# Mutating a minibinder against ribosomal RNA large subunit methyltransferase A

The target was ribosomal RNA large subunit methyltransferase A from Pseudomonadota, possibly a single domain of the enzyme. Its site combined an exposed strand edge, a hydrophobic sheet face and neighboring helices.

Target sequence: MGSNAHLPVQTETLDSVLCMFGFPVVSEFARVLKSGGALLLVEAGPDHLRELREVIYPTLKPERSAEAEVPKGFTYHSSERVSYSLGLNGSKEIADLLAMTPHLYRASAEGRARAATLEMLVVTVDARIVVYTRI

Starting binder, 81 residues: DDEDDKEKRKKIWKKAKKKLKEKLKNLSGGNFKIIDDDDGLIVLFRPKSEDDELVKFVKRFLKTYYKDFLKKLNKKKKKNQ

Predicted starting complex, target first:
């Protein structure tokens, strides 16, 4: 299992780093990127998969995007939001989506069982793409 | 049961990585590396001529990723019926 705390890349060799829903280790991203390089962070927005989370968890806490400060060693470039509805047909598609998310690990056996009883679910995809430029 | 859940996630994640690699190879000419994280993916792009297409790729990937992934699994299921 690789770890993003110690990327297997030499200092200042990359043009871009894309971190999709992963655990960002900003100091390593700063190390490996060339000056002028791009860091793209894809993070869940507050409504990301809300409908699935409502089925899984007994009490739904808002999923908040932290108010992001610009990571050290970067300047802000841009951000965009991607939001849409996704229809899941059949319990297999719902289970497959759950398995693609951290909610599989965090759900109780009861929450997973509730999700397994569903024959259909419409979920909200709510993602944010934030781009920073390496100084 | 935790081991069963972990193995199911690994299998699904392996398929997701394969699909991401397929979509990325025309973007970067294969000059990238994907690092698994427990909850996501990190893609490292080695030196290549810069373009603005990476953001466009990520938007398109996010807009179609879940549906394309689920459709691909359903297509295989229908074929095996």
């Amino acid at each position: 299992m690789g770890s993003n705390a110690h990327l297997p890349v030499q200092t200042e060799t990359l043009d871009s780093v894309l971190c999709m829903f992963g655990f960002p280790v900003v100091s390593e991203f700063a190390r490996v990127l060339k000056s002028g390089g791009a860091l793209l962070l894809v993070e869940a927005g507050p409504d990301h998969l809300r409908e699935l989370r409502e089925v899984i968890y007994p009490t739904l806490k808002p999923e908040r995007s932290a108010e992001a400060e610009v990571p050290k060693g970067f300047t802000y470039h841009s951000s965009e939001r991607v939001s849409y509805s996704l229809g899941l047909n059949g319990s297999k598609e719902i289970a497959d989506l759950l398995a693609m998310t951290p909610h599989l690990y965090r759900a109780s056996a009861e929450g997973r069982a509730r999700a397994a009883t569903l024959e259909m679910l419409v979920v909200t995809v709510d993602a944010r793409i934030v781009v920073y430029t390496r100084i | 049961d935790d081991e069963d859940d972990k193995e199911k996630r690994k299998k699904i994640w392996k398929k997701a990585k394969k699909k991401l690699k397929e979509k990325l190879k025309n973007l970067s000419g294969g000059n990238f590396k994907i690092i698994d994280d427990d909850d996501g993916l990190i893609v490292l792009f080695r030196p290549k001529s810069e373009d603005d297409e990476l953001v466009k790729f990520v938007k398109r990937f996010l807009k179609t990723y879940y549906k394309d992934f689920l459709k691909k699994l359903n297509k295989k299921k229908k074929k095996n019926q």

The binder's second strand paired with the target between D15 and M20. Its second helix lay across target L18, V42, V82 and I129, while its first approached target A99 to Y105. All structures and binding effects were estimated by computation, and none was tested experimentally.

## I to N at position 35, D to P at 39, I to L at 42

This variant brought no predicted gain or loss. Binder L42 kept isoleucine's contacts with target N4, C19 and F29, while binder N35 traded contact with target P8 for a hydrogen bond to N4. Position 39 went from marginal contact to nothing steady.

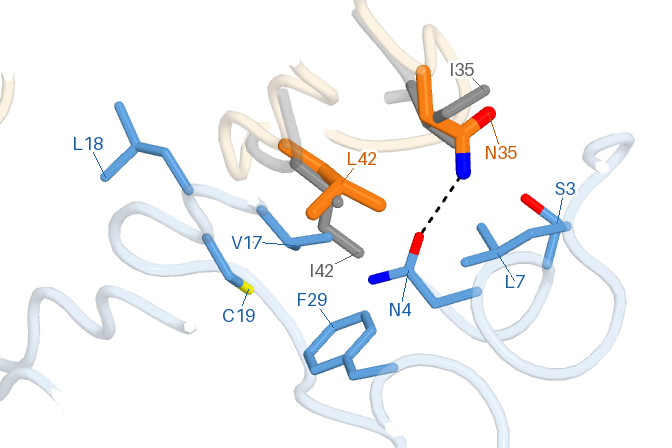
I to L at 42 and I to N at 35 near target N4, C19 and F29, with old side chains gray, new ones orange and target residues blue. In every panel, a dashed line is a polar contact in that particular model; only those that persist from model to model count as bonds in the text.

## F to W at position 45, Y to P at 66, K to R at 77

The modeled interaction matched that of the best design so far, still the starting binder. Binder W45 preserved the strand pairing, but P66 gave up tyrosine's packing against target L86, L97, M100 and V125. A new salt bridge from binder R77 to target D96 may have compensated.

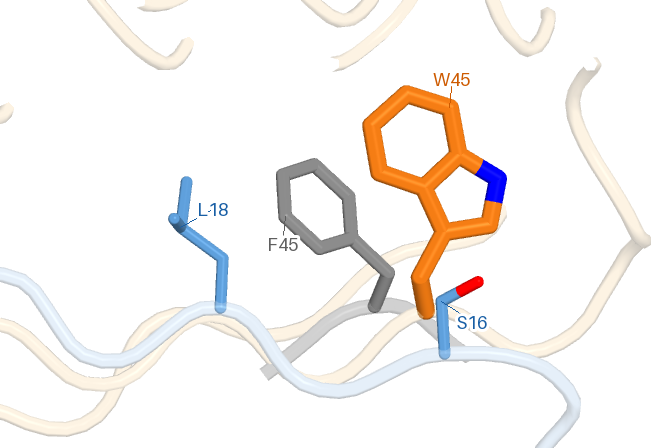
F to W at 45 beside target S16 and L18.

## I to L at position 35, V to I at 58

Predicted affinity did not change. Both mutations were conservative and kept their partners: target P8 for binder position 35, and target L18 and I129 for position 58.

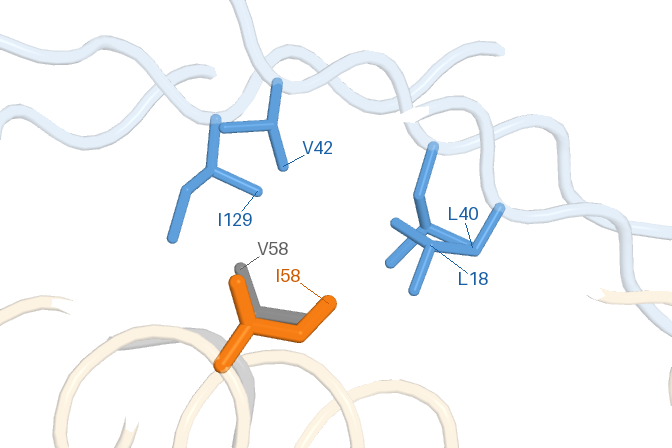
V to I at 58 among target L18, L40, V42 and I129.

## I to G at position 42, P to E at 47, N to D at 74

Against the best design so far, this one likely tied on binding. Glycine removed the binder's packing against target N4, C19 and F29, suggesting that this side chain was dispensable here. Binder positions 47 and 74 still only grazed the target.

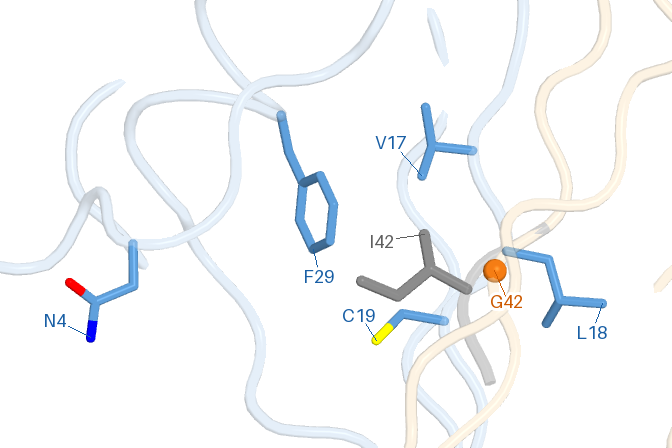
I to G at 42 near target N4, C19 and F29.

## F to Y at position 45, L to W at 62, F to W at 69

This variant was predicted to bind worse and was dropped. Binder Y45 lost the backbone hydrogen bond with target D15, W62 traded target I129 for A127, and W69 stayed against target M100. Weaker strand pairing or crowding by tryptophan could have been responsible.

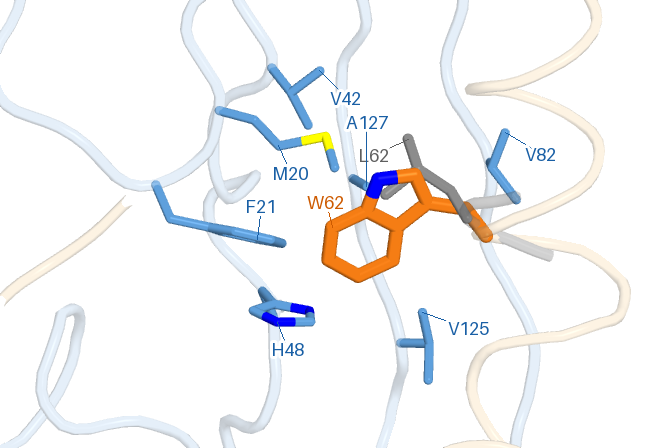
L to W at 62 among target F21, V42, V82 and A127.

## K to L at position 19, D to F at 39, L to F at 44

The modeled interaction was stronger, making this the best design so far. Binder F44 added target L7 and V9 to leucine's partners, L14 and V17. Binder F39 rested against target P102, where aspartate had made little contact, and position 19 stayed off the interface. The rings plausibly covered more nonpolar surface, though neither was tested alone.

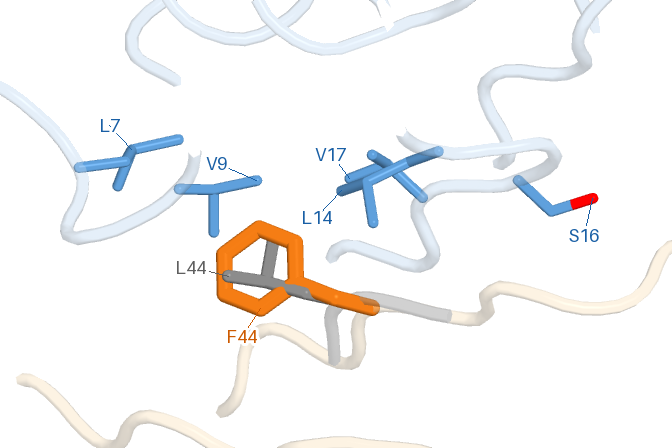
L to F at 44 among target L7, V9, L14 and V17.

## D to K at position 4, F to L at 44, Y to F at 66

Predicted affinity was unchanged, so the mutations were not kept. Binder L44 lost target L7 and V9, F66 lost tyrosine's hydrogen bond to target H48, and position 4 remained out of contact. The tie cautioned against crediting binder F44 alone for the preceding gain.

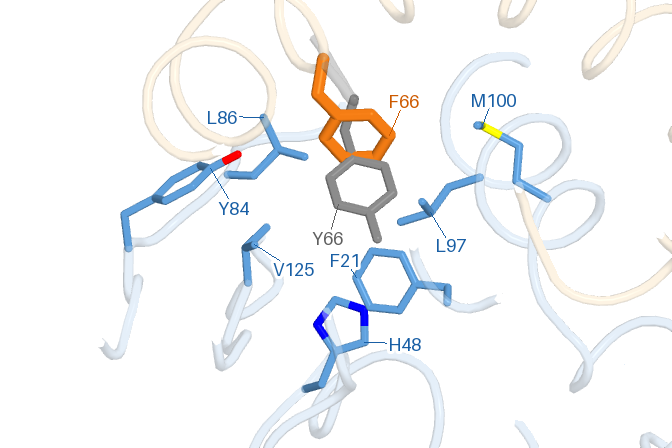
Y to F at 66 near target H48, L86, L97 and M100.

## V to A at position 43, F to I at 45, Y to F at 66

This design likely won on binding and became the best design so far. Binder A43 and I45 kept the strand pairing, although A43 lost side-chain contact with target L18 and F66 retained only target M100. Elsewhere, binder W13 gained a hydrogen bond to the target M100 backbone, and binder F39 reached target T101. Smaller side chains may have let the binder settle differently.

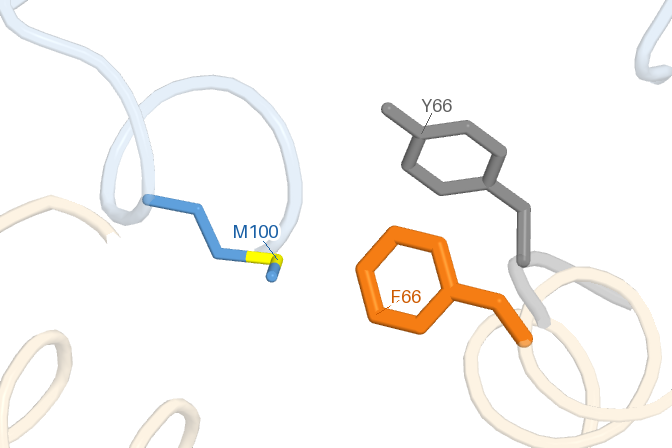
Y to F at 66 beside target M100, with the old binder laid onto the new pose.

## D to E at position 37, A to V at 43, I to F at 45

This variant was expected to bind worse and was dropped. The reversions at binder positions 43 and 45 preserved the pairing, but E37 lost aspartate's hydrogen bond to the target F23 backbone and its contact with G22. The longer side chain may have misplaced the carboxylate, though the reversions could also have contributed.

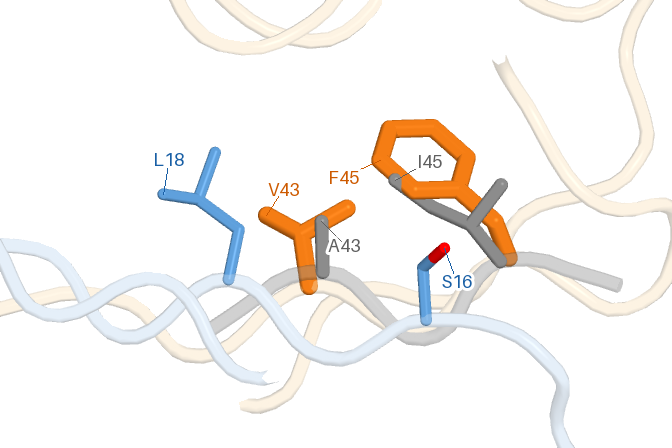
I to F at 45 and A to V at 43 beside target S16 and L18.

## R to Y at position 9, G to Y at 40, R to Y at 46

The modeled interaction was far weaker than that of the best design so far. Binder Y9 lost arginine's hydrogen bond to target Y105, while Y46 stayed against target L14. Binder Y40 pressed against target F21, G22 and F23, and the neighboring hydrogen bond from binder D37 disappeared, suggesting too little room for a ring.

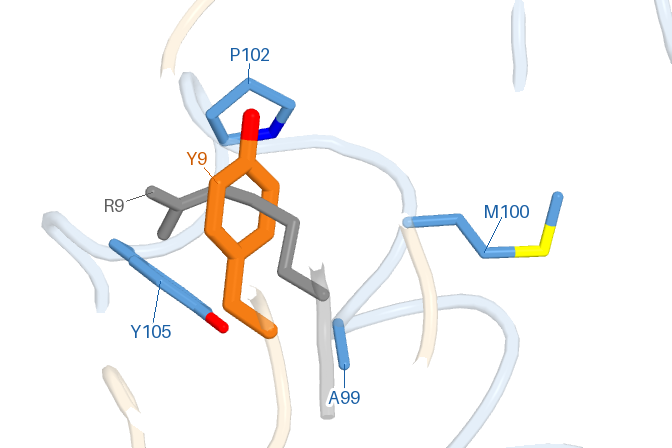
R to Y at 9 near target A99, M100, P102 and Y105.

## W to Y at position 13, K to F at 63, L to M at 70

Predicted affinity fell sharply. Binder Y13 kept the hydrogen bond to target M100, F63 added target Y84, and M70 moved from target L86 and M100 to L88 and E93. That shift may have cost hydrophobic packing, but the contacts did not explain so large a loss.

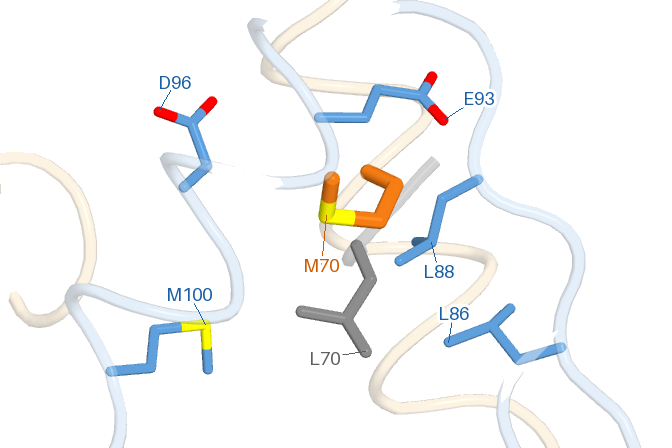
L to M at 70 among target L86, L88, E93 and M100.

## F to L at position 61, Y to F at 65

This design likely lost on binding. Binder L61 still met target M20, and F65, previously without steady contact, brushed target M100. The cost may have been indirect, since binder K8 lost its salt bridge to target D96 and binder W13 its hydrogen bond to target M100.

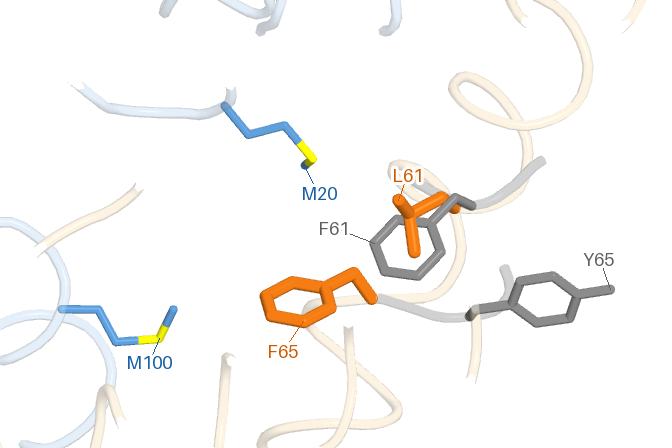
F to L at 61 and Y to F at 65 beside target M20 and M100.

## R to H at position 9, V to I at 58, N to S at 74

This variant was predicted to bind far worse and was dropped. Binder H9 left target A99 and Y105 for M100, which binder W13 no longer touched. Binder I58 added target V42, and position 74 remained marginal. Isoleucine at 58 had been tolerated earlier, so suspicion fell more on losing arginine's reach.

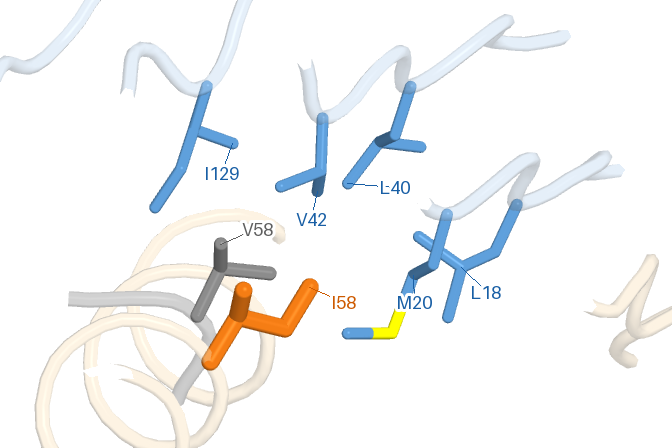
V to I at 58 among target L18, V42 and I129.

## L to H at position 41, D to E at 51, K to A at 71

The modeled interaction was weaker than that of the best design so far. Binder H41 kept its backbone pairing with target M20, and E51 gained a hydrogen bond to target H77. Binder A71 lost lysine's contact with target L86, and binder W13 again lost its hydrogen bond. These losses may have outweighed the new bond.

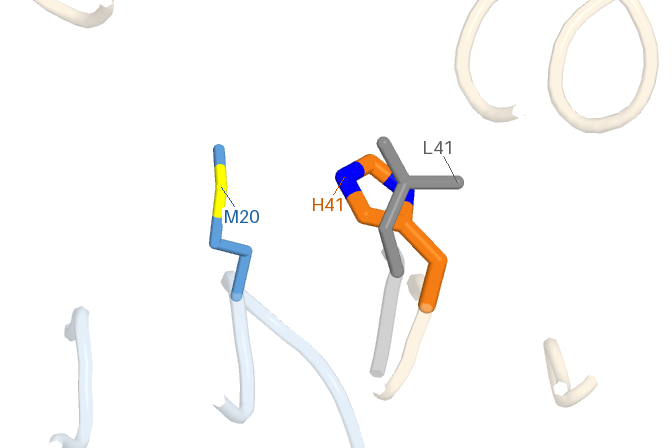
L to H at 41 beside target M20.

## P to S at position 47, V to A at 55

Predicted affinity rose, and this became the best design so far. Binder S47 formed a backbone hydrogen bond to target D15, which proline had only grazed. Unlike proline, serine has a backbone NH and more freedom, which may have extended the pairing. Binder A55, like valine, only skimmed target L40, I129 and V131.

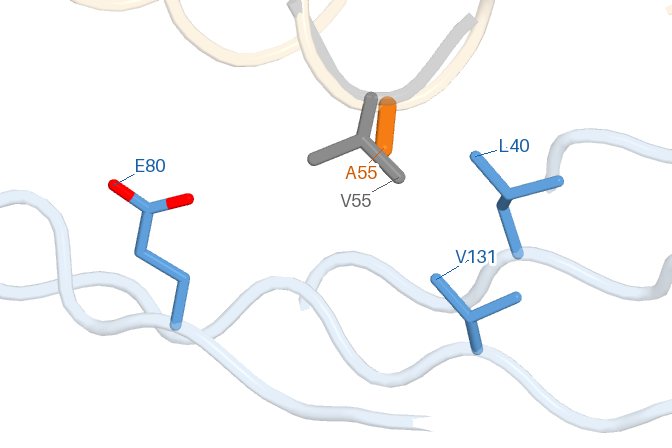
V to A at 55 near target L40, E80 and V131.

## D to F at position 37, N to E at 74

This design likely lost on binding by a wide margin. Binder F37 could not replace aspartate's hydrogen bond to the target F23 backbone. Binder E74 gave up asparagine's packing against target K92 and E93 and put a like charge beside E93. Either could have hurt.

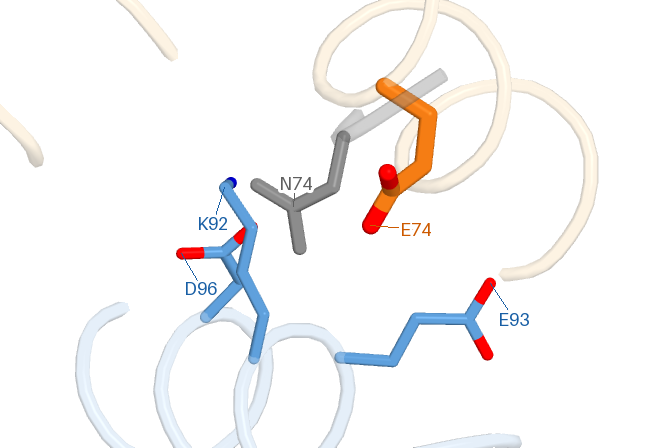
N to E at 74 near target K92, E93 and D96.

## L to K at position 41, L to I at 62

This variant was expected to bind far worse and was dropped. Binder K41 kept the backbone pairing but brought a charge near the nonpolar target M20. Binder I62 traded target I129 for M20, and its branched side chain may have suited the helix less well than leucine.

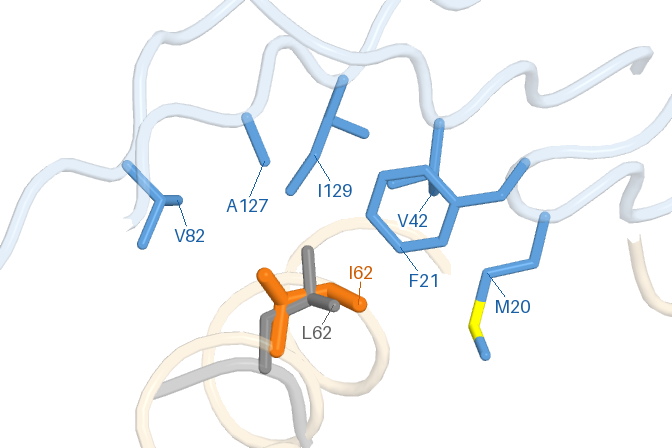
L to I at 62 among target M20, V42, V82 and I129.

## The best design and what the target wanted

The best design overall carried L19, F39, A43, F44, I45, S47, A55 and F66, and was predicted to bind far better than the start, with a confidently modeled interface.

Final sequence: DDEDDKEKRKKIWKKAKKLLKEKLKNLSGGNFKIIDDDFGLIAFIRSKSEDDELAKFVKRFLKTYFKDFLKKLNKKKKKNQ

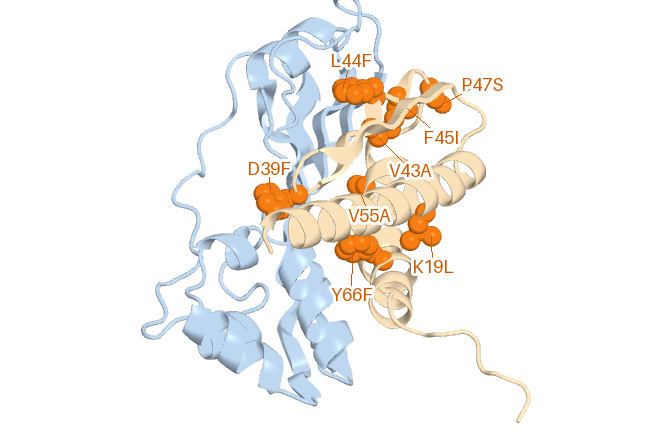
The final complex, with the target pale blue, the binder pale orange and side chains that differ from the start as orange spheres.

The predictions favored backbone pairing of binder positions 41, 43, 45 and 47 along target D15 to M20, with nonpolar side chains at the first three and serine over proline at 47. Phenylalanine suited binder position 39, against target P102, and 44, against target L7 and L14. Binder V58, F61, L62 and L70 supplied hydrophobic cover from the sheet face to target M100. Polar anchors came from binder R9 to target Y105, W13 to the target M100 backbone, and D37 to the target F23 backbone.

The predictions disfavored designs that replaced binder R9, D37 or L62, or introduced a ring at 40, a polar side chain at 41, or glutamate at 74 beside target E93. Because mutations always came in groups, each of these preferences remained an inference.